The binder covers a broad surface of SlyD, an FKBP-type peptidyl-prolyl cis-trans isomerase from Prevotellaceae. That surface takes in an exposed strand edge with hydrophobic side chains beside it, an aromatic cluster next to an acidic loop, and a helix toward the C-terminus. The binder is a 64-residue minibinder with an extended N-terminal segment, three helices, and a long loop between the second and third helices.

Target sequence: MMEKYISIYYRLCDVTDGQNELIEEFSKDYPYHCILGIGELLDEFERQISEIEAGHEFDITLRPEQAYGEYSDEKVVEIEKETFVVDGAFDNENVYEDAVIPLRDEDGNYLKGIVMEVRDNSVIVNLNHPLAGRVLNFHGGVIENREASNKDVNNIIEEYDCVGNHCNCNCNCEDNNSKHQGECRCRHRRRE

Starting binder sequence: RFFKMNLKELKKYLKKASDEEIIELLYFYFGKGGPAYFQYASKEERKFMKKLRRKYIKVMLRRR

A model of the two together, with the target as the first chain:
């Protein structure tokens, strides 16, 4: 099966119990690009948008079992403070309420947690996905939906956050006086 | 039970990760779900996620 390239814009809202909280938005000017068929998107969302031709809108609501699953109290864990000691001291700079911390379990699996509470001898960490238990609405439209080309894949792979220091350019050039960019080859993507 | 990792260590790990480790890292660290995680990520974490996404796409296209 040939993989599909899709470009979409949408608002993602948490609509659990009738609320309407905006979670994420991709505009027509800054859309989301992806390759379908490689397991990157929620299965049901991917299935529905794959059927939508360019120029058409969608309004897709997913229940937790189609999204990030139910919230589980068992995924709220208590972790000994020793886990977060660096150079003999608790890592106050990175471990605080609402901080996101990367972790590894005993089986070597990678995960991240959100700090709920720092106690005297332990840290309470929430390992649930932030949207676990939520009913999600994707409302937007399809800009492109076609067979993926090598160019499409390369554009996604080489997409950069184009703020000055994001080019990994070792040039600290002064724009007014001199350019020390002779050996610097910044590759800026201005287009998709 | 749990071991803290920092982003610097994750970046070093990603440079040498096997195909299985890349899939595992994307699946368990970020979850399946595309853009929803970007809102919860710091600037440096977003850079890491872009690098991971690049490697993941290559792995998955190679495996089919």
């Amino acid at each position: 099966m040939m993989e599909k390239y899709i470009s979409i814009y949408y608002r993602l809202c948490d609509v659990t119990d009738g609320q309407n909280e905006l979670i994420e938005e991709f505009s027509k000017d800054y859309p989301y690009h992806c390759i379908l068929g490689i397991g990157e998107l929620l299965d049901e969302f991917e299935r529905q948008i794959s059927e939508i031709e360019a120029g058409h809108e969608f309004d897709i609501t997913l229940r937790p079992e189609q999204a990030y699953g139910e919230y589980s109290d068992e995924k709220v864990v208590e972790i000994e403070k020793e886990t977060f000691v660096v150079d003999g001291a608790f890592d106050n700079e990175n471990v605080y309420e609402d901080a996101v911390i990367p972790l590894r379990d005993e089986d070597g699996n990678y995960l991240k947690g959100i700090v709920m509470e720092v106690r005297d001898n332990s840290v309470i960490v929430n390992l649930n996905h932030p949207l676990a238990g939520r009913v999600l609405n994707f409302h937007g439209g399809v800009i492109e939906n076609r067979e993926a080309s090598n160019k499409d894949v390369n554009n996604i792979i080489e997409e950069y956050d184009c703020v000055g220091n994001h080019c990994n350019c070792n040039c600290n050039c002064e724009d007014n006086n001199s350019k020390h960019q002779g050996e610097c080859r910044c590759r800026h993507r201005r287009r998709e | 039970r749990f071991f803290k990792m920092n982003l610097k260590e994750l970046k070093k790990y990603l440079k040498k990760a096997s195909d299985e480790e890349i899939i595992e890292l994307l699946y368990f660290y970020f979850g399946k779900g595309g853009p929803a995680y970007f809102q919860y990520a710091s600037k440096e974490e977003r850079k890491f996620m872009k690098k991971l996404r690049r490697k993941y796409i290559k792995v998955m296209l190679r495996r089919r």

All structures and binding outcomes described here are computed predictions, not measurements. Each mutant is built on the working design, the best sequence up to that point, and is compared with it.

## G34P

Binder G34, in the long loop, makes a backbone hydrogen bond with target E40. The G34P variant is predicted to bind far more tightly than the starting sequence and becomes the working design. Proline trades that bond for packing against target Y10, Y32, L41, F45 and F138, while binder G33 gains a backbone bond to target L42. The ring probably both fills the aromatic cluster and stiffens the loop.

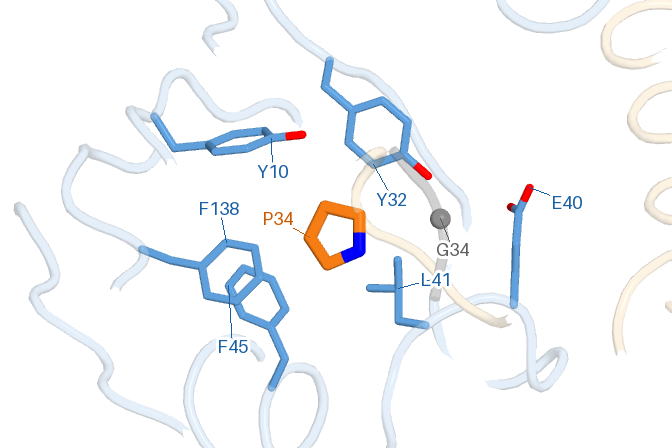
G34P, with the old residue in gray, the new in orange, and target Y10, Y32, E40, L41, F45 and F138 in blue. Each close-up shows one of several predicted models, with close polar atoms joined by dashes; some don't hold up in repeat predictions, and the text doesn't count them.

## K4F

In the N-terminal segment, binder K4 lies against target F84 and forms a salt bridge with D91. Here K4F sharply lowers predicted binding. Phenylalanine reaches more of the target, including T83, V86, V95, I101 and L103, but the added packing apparently cannot repay the lost charge pair.

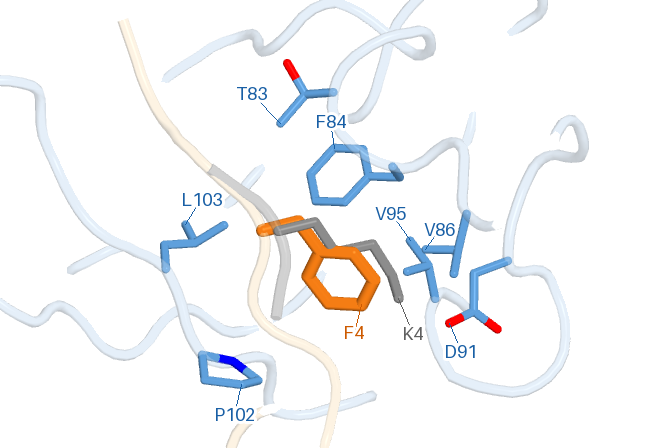
K4F among target T83, F84, V86, D91, V95 and L103.

## P34L

Leucine replaces binder P34, which sits in the target's aromatic cluster. For this variant, binding is expected to deteriorate greatly. Leucine leaves the cluster and only grazes target E40, suggesting that hydrophobicity is insufficient without proline's compact shape and constrained backbone.

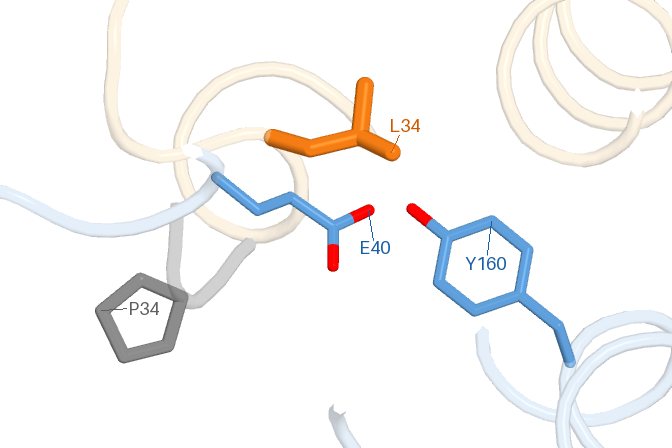
P34L near target E40 and Y160, with the old binder laid onto the new pose.

## M5I

Binder M5 pairs its backbone with target P102 and rests on P102, L103, R104 and Y110. The computed effect of M5I on affinity is strongly detrimental. Isoleucine keeps the same partners, although binder F3 loses its packing on target R104, and binder Y29 on target L111 and K112. Branching close to the backbone may shift these neighbours.

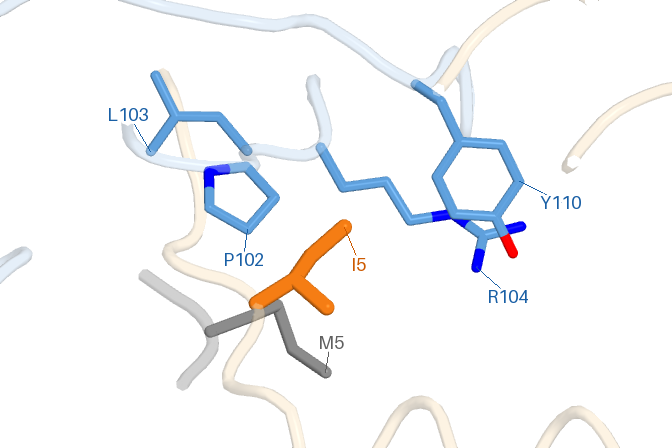
M5I against target P102, L103, R104 and Y110.

## M5L

Leucine, which branches farther out, now replaces the same methionine on the target's P102 to R104 strand. Engineered into the working design, M5L greatly loosens modelled binding. Local partners again persist, but the binder's long loop loses contacts with target L42 and Y32. The contacts do not fully explain either result; the site may prefer a flexible, unbranched chain.

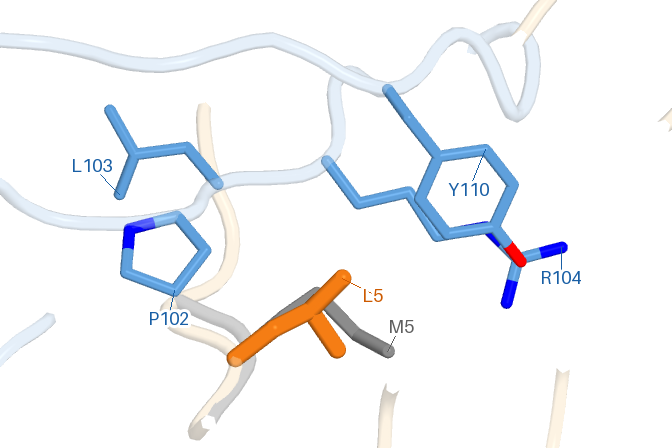
M5L against target P102, L103, R104 and Y110.

## P34L and F38Y

This mutant alters two binder loop residues: P34, in the aromatic cluster, and F38, whose backbone bonds to target E24. The P34L/F38Y variant is predicted to bind far less tightly than the working design. Tyrosine meets target Y160, while leucine again lies outside the cluster. P34L alone is enough for a large loss, so the contribution of F38Y is unknown.

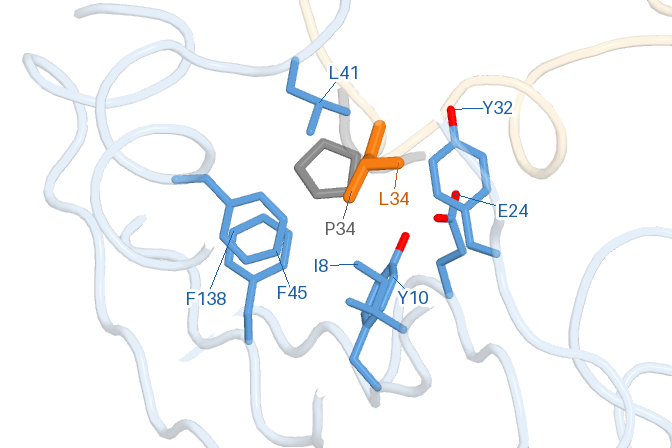
P34L with target Y10, E24, Y32, L41, F45 and F138.

## R53N and M60V

On the third helix, binder R53 forms a salt bridge with target E40 and hydrogen bonds to target Y32 and the H33 backbone, while binder M60 touches target I38. Here R53N with M60V lowers predicted binding steeply. No reliable bound arrangement emerges. Asparagine probably lacks the reach and charge for arginine's network, but this mutant cannot separate the two mutations.

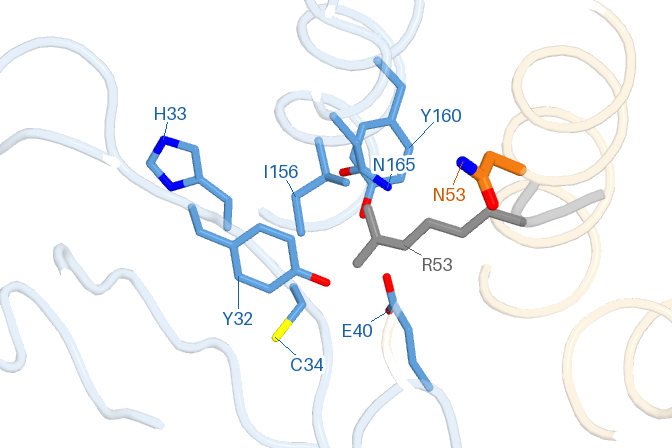
R53N with target Y32, H33, C34, E40, I156 and Y160.

## F2T and G33W

Binder F2 nestles among target V77, I79, D105, L111 and L127, and binder G33 makes backbone bonds with target E40 and L42. For the F2T/G33W variant, computed binding deteriorates severely. Threonine reaches only target I79 and L103. Tryptophan gives up both bonds and settles around target K112 and H129, and binder P34 loses target Y10 and F45. A smaller hydrophobic anchor and a displaced loop could both contribute.

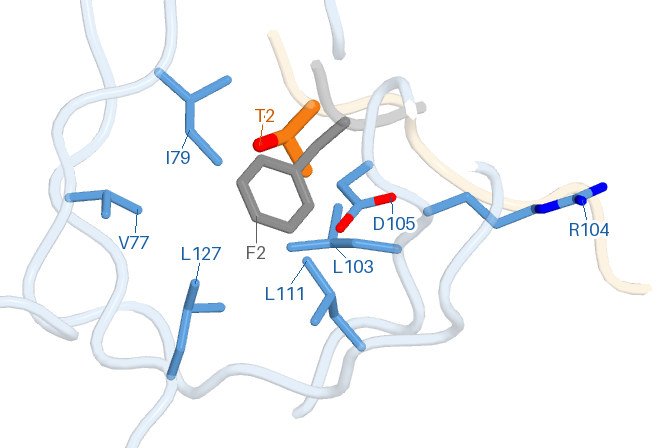
F2T among target V77, I79, L103, D105, L111 and L127.

## K4I and L26I

Isoleucine replaces both binder K4, the partner of target D91, and binder L26, a second-helix residue with no consistent target contact. The expected effect on affinity is highly detrimental. Binder I4 touches target F84 and I101, and position 26 stays off the interface. As with K4F, the missing salt bridge is a plausible cause, though L26I may add to it.

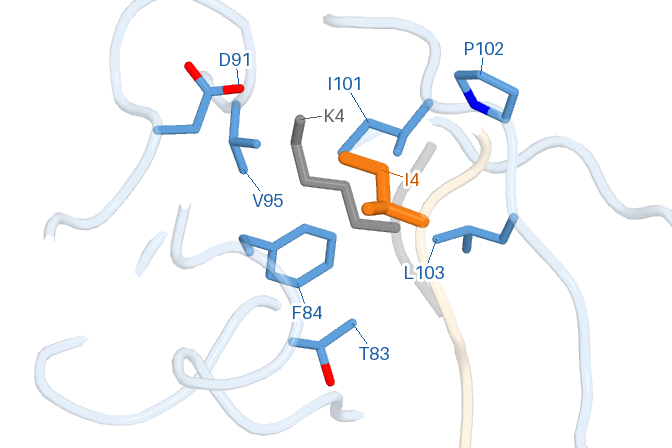
K4I among target F84, D91, V95, I101 and L103.

## G33W

Binder G33, whose backbone bonds to target E40 and L42, is now mutated alone. Introduced into the working design, G33W loosens predicted binding. Tryptophan keeps both bonds this time and adds contacts with target Y32 and L41, but binder P34 loses target F45, and the loop loses hydrogen bonds to target E24. The bulk seems to disturb the seating of its neighbours.

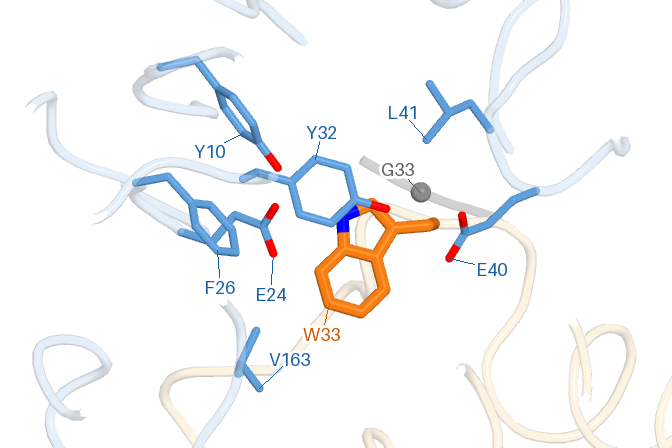
G33W with target Y10, E24, F26, Y32, E40 and L41.

## R46G

Binder R46 lies in the third helix and makes no lasting contact with the target. The R46G variant is modelled to bind less tightly than the working design. Glycine makes no contact either, yet binder F38 and Q39 lose their bonds to target E24, and binder R53 its packing on target Y32. Glycine favors helices poorly, so the effect may be indirect, through a less stable scaffold.

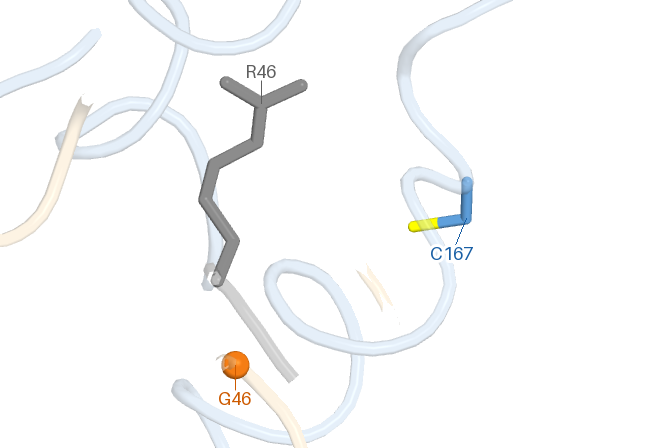
R46G with target C167.

## R53A

Alanine truncates binder R53, which links target Y32, H33 and E40. Here R53A greatly lowers computed binding, and the binder can no longer be placed with confidence. With binder M60 intact, the result isolates the arginine and suggests that its polar network holds the third helix in position.

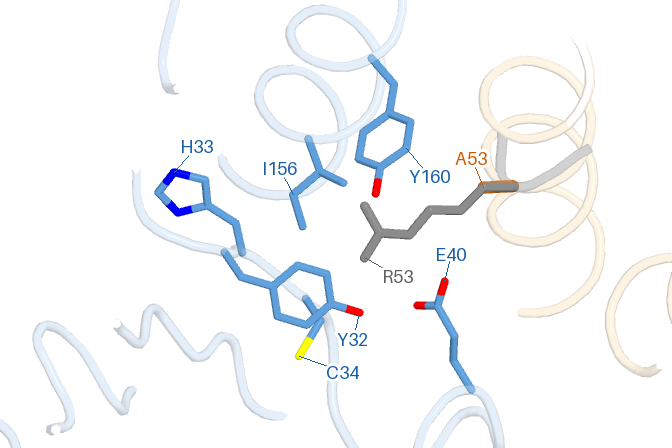
R53A laid onto the earlier design's pose, with target Y32, H33, C34 and E40.

## G33H

Histidine replaces binder G33, the backbone partner of target E40 and L42. For this variant, binding is predicted to deteriorate. Histidine leans on target Y32 and E40 but forfeits the L42 bond, and binder P34 loses target Y32 and F45. Like tryptophan, it appears to gain its own contacts at the proline's expense.

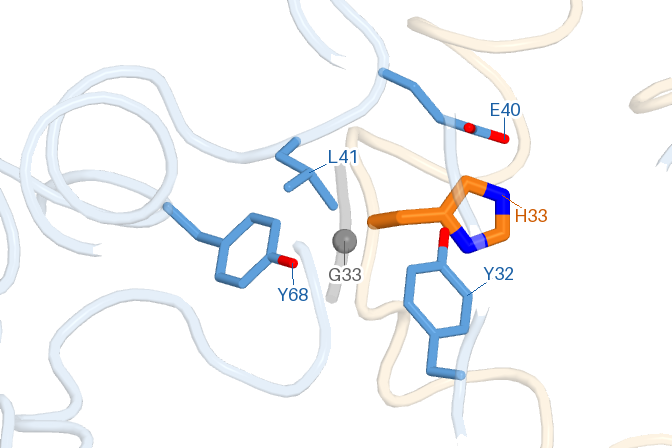
G33H beside target Y32, E40, L41 and Y68.

## R1S and F28M

Binder R1 lies against target E106 and bonds to its backbone, while binder F28, in the second helix, touches target N109. The predicted effect of R1S with F28M on affinity is beneficial, and both join G34P in the working design. Serine hydrogen bonds to target E106 through backbone and side chain, and methionine brushes target N109, Y110 and L111. Either the new polar contact or the more adaptable side chain could be responsible.

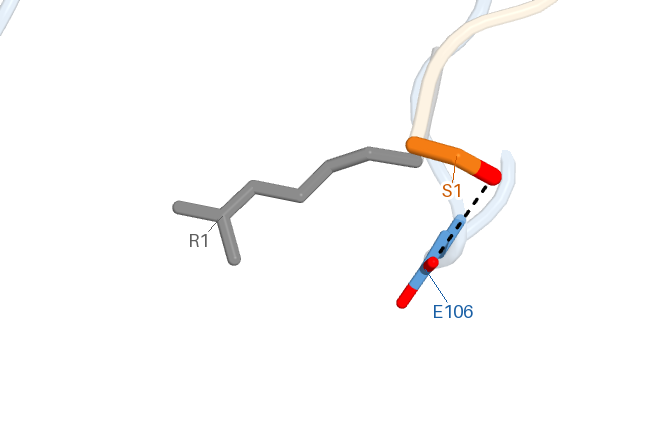
R1S beside target E106.

## M5L and E24S

Binder M5 rests on target P102 to R104 and Y110, whereas binder E24, in the second helix, only skims target N109. Built into the working design, M5L and E24S loosen modelled binding considerably. Leucine retains its partners and serine just reaches target Y110, but binder F2 loses target V77, and binder Y29 loses target P102 and L111. This agrees with M5L alone and leaves the role of E24S unresolved.

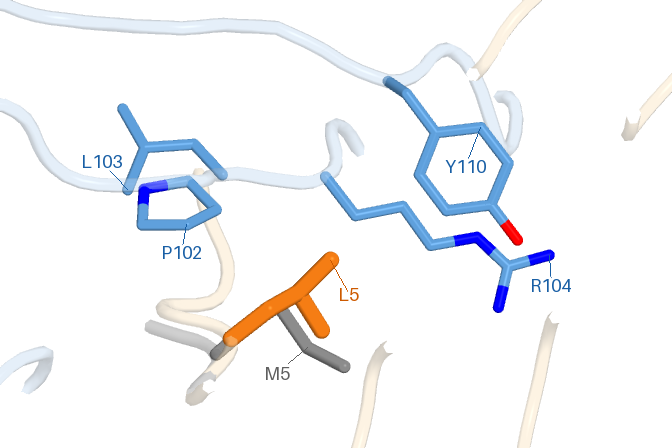
M5L with target P102, L103, R104 and Y110.

## F3K and L26F

Binder F3 packs against target R104 and pairs with its backbone, while binder L26 has no regular target partner. The F3K/L26F variant is expected to bind far less tightly than the working design. Lysine keeps only the backbone bond. The new phenylalanine reaches target E40, which binder K32 loses, and binder Y29 parts from target P102 and L111. Extra bulk may displace the second helix, although neither mutation is tested alone.

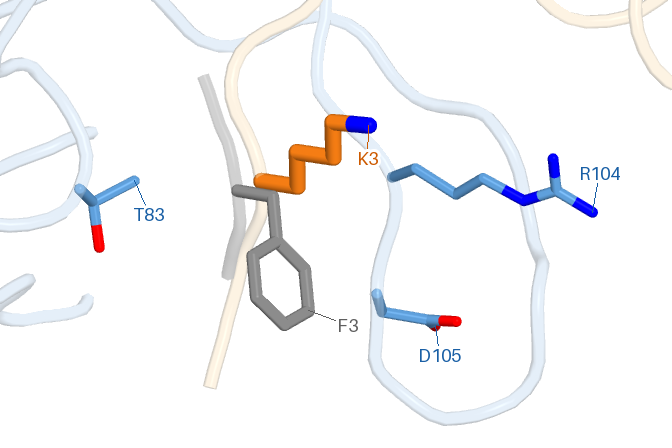
F3K near target T83, R104 and D105.

## F3K and Y56F

The same change to binder F3, beside target R104, now accompanies Y56F in the third helix. Binder Y56 touches target I38 and E40 and hydrogen bonds to the backbone of I38 and G39. Here the pair raises predicted binding, and both mutations are kept. Lysine again holds the backbone bond, phenylalanine lies on target G39 and E40, and binder Y27 gains contact with target G39. Removing the hydroxyl may let these rings settle better, but the credit cannot be assigned. F3K is at least tolerated here, which points to L26F in the preceding loss.

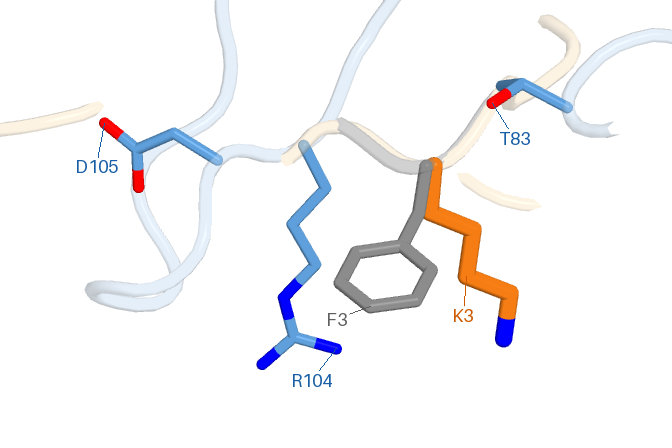
F3K with target T83, R104 and D105.

## The final design and what the target favors

The best design overall carries R1S, F3K, F28M, G34P and Y56F. It is predicted to bind far more tightly than the starting sequence, with a confidently modelled interface.

Final binder sequence: SFKKMNLKELKKYLKKASDEEIIELLYMYFGKGPPAYFQYASKEERKFMKKLRRKFIKVMLRRR

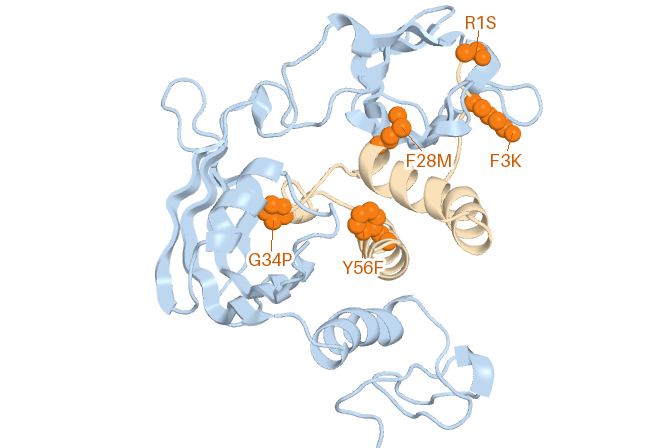
The final complex, with the target in pale blue, the binder in pale orange, and side chains that differ from the start as orange spheres.

The predictions favor a binder anchored in three places. In the long loop, they favor proline at position 34, seated among target Y10, Y32, L41, F45 and F138, and glycine at 33, bonding to the backbone of target E40 and L42. On the third helix, they favor arginine at 53 to join target Y32, H33 and E40, with nonpolar residues at 56, 57, 60 and 61 covering target I38 to E40.

In the N-terminal segment, they favor backbone pairing with target P102 and R104, lysine at 4 opposite target D91, and unbranched methionine at 5. A large hydrophobic residue at 2 probably helps too, and binder L10, Y13, L25 and Y29 extend this patch around target Y110. Serine at 1 with methionine at 28, and lysine at 3 with phenylalanine at 56, are supported only as pairs.

The predictions disfavor hydrophobic replacements at binder position 4, branched chains at 5, bulky rings at 33, leucine at 34, glycine at 46, a short side chain at 53 and possibly added bulk at 26. On this target, extra contacts at a mutated position seldom compensate, in the models, for a lost salt bridge or an unseated neighbour.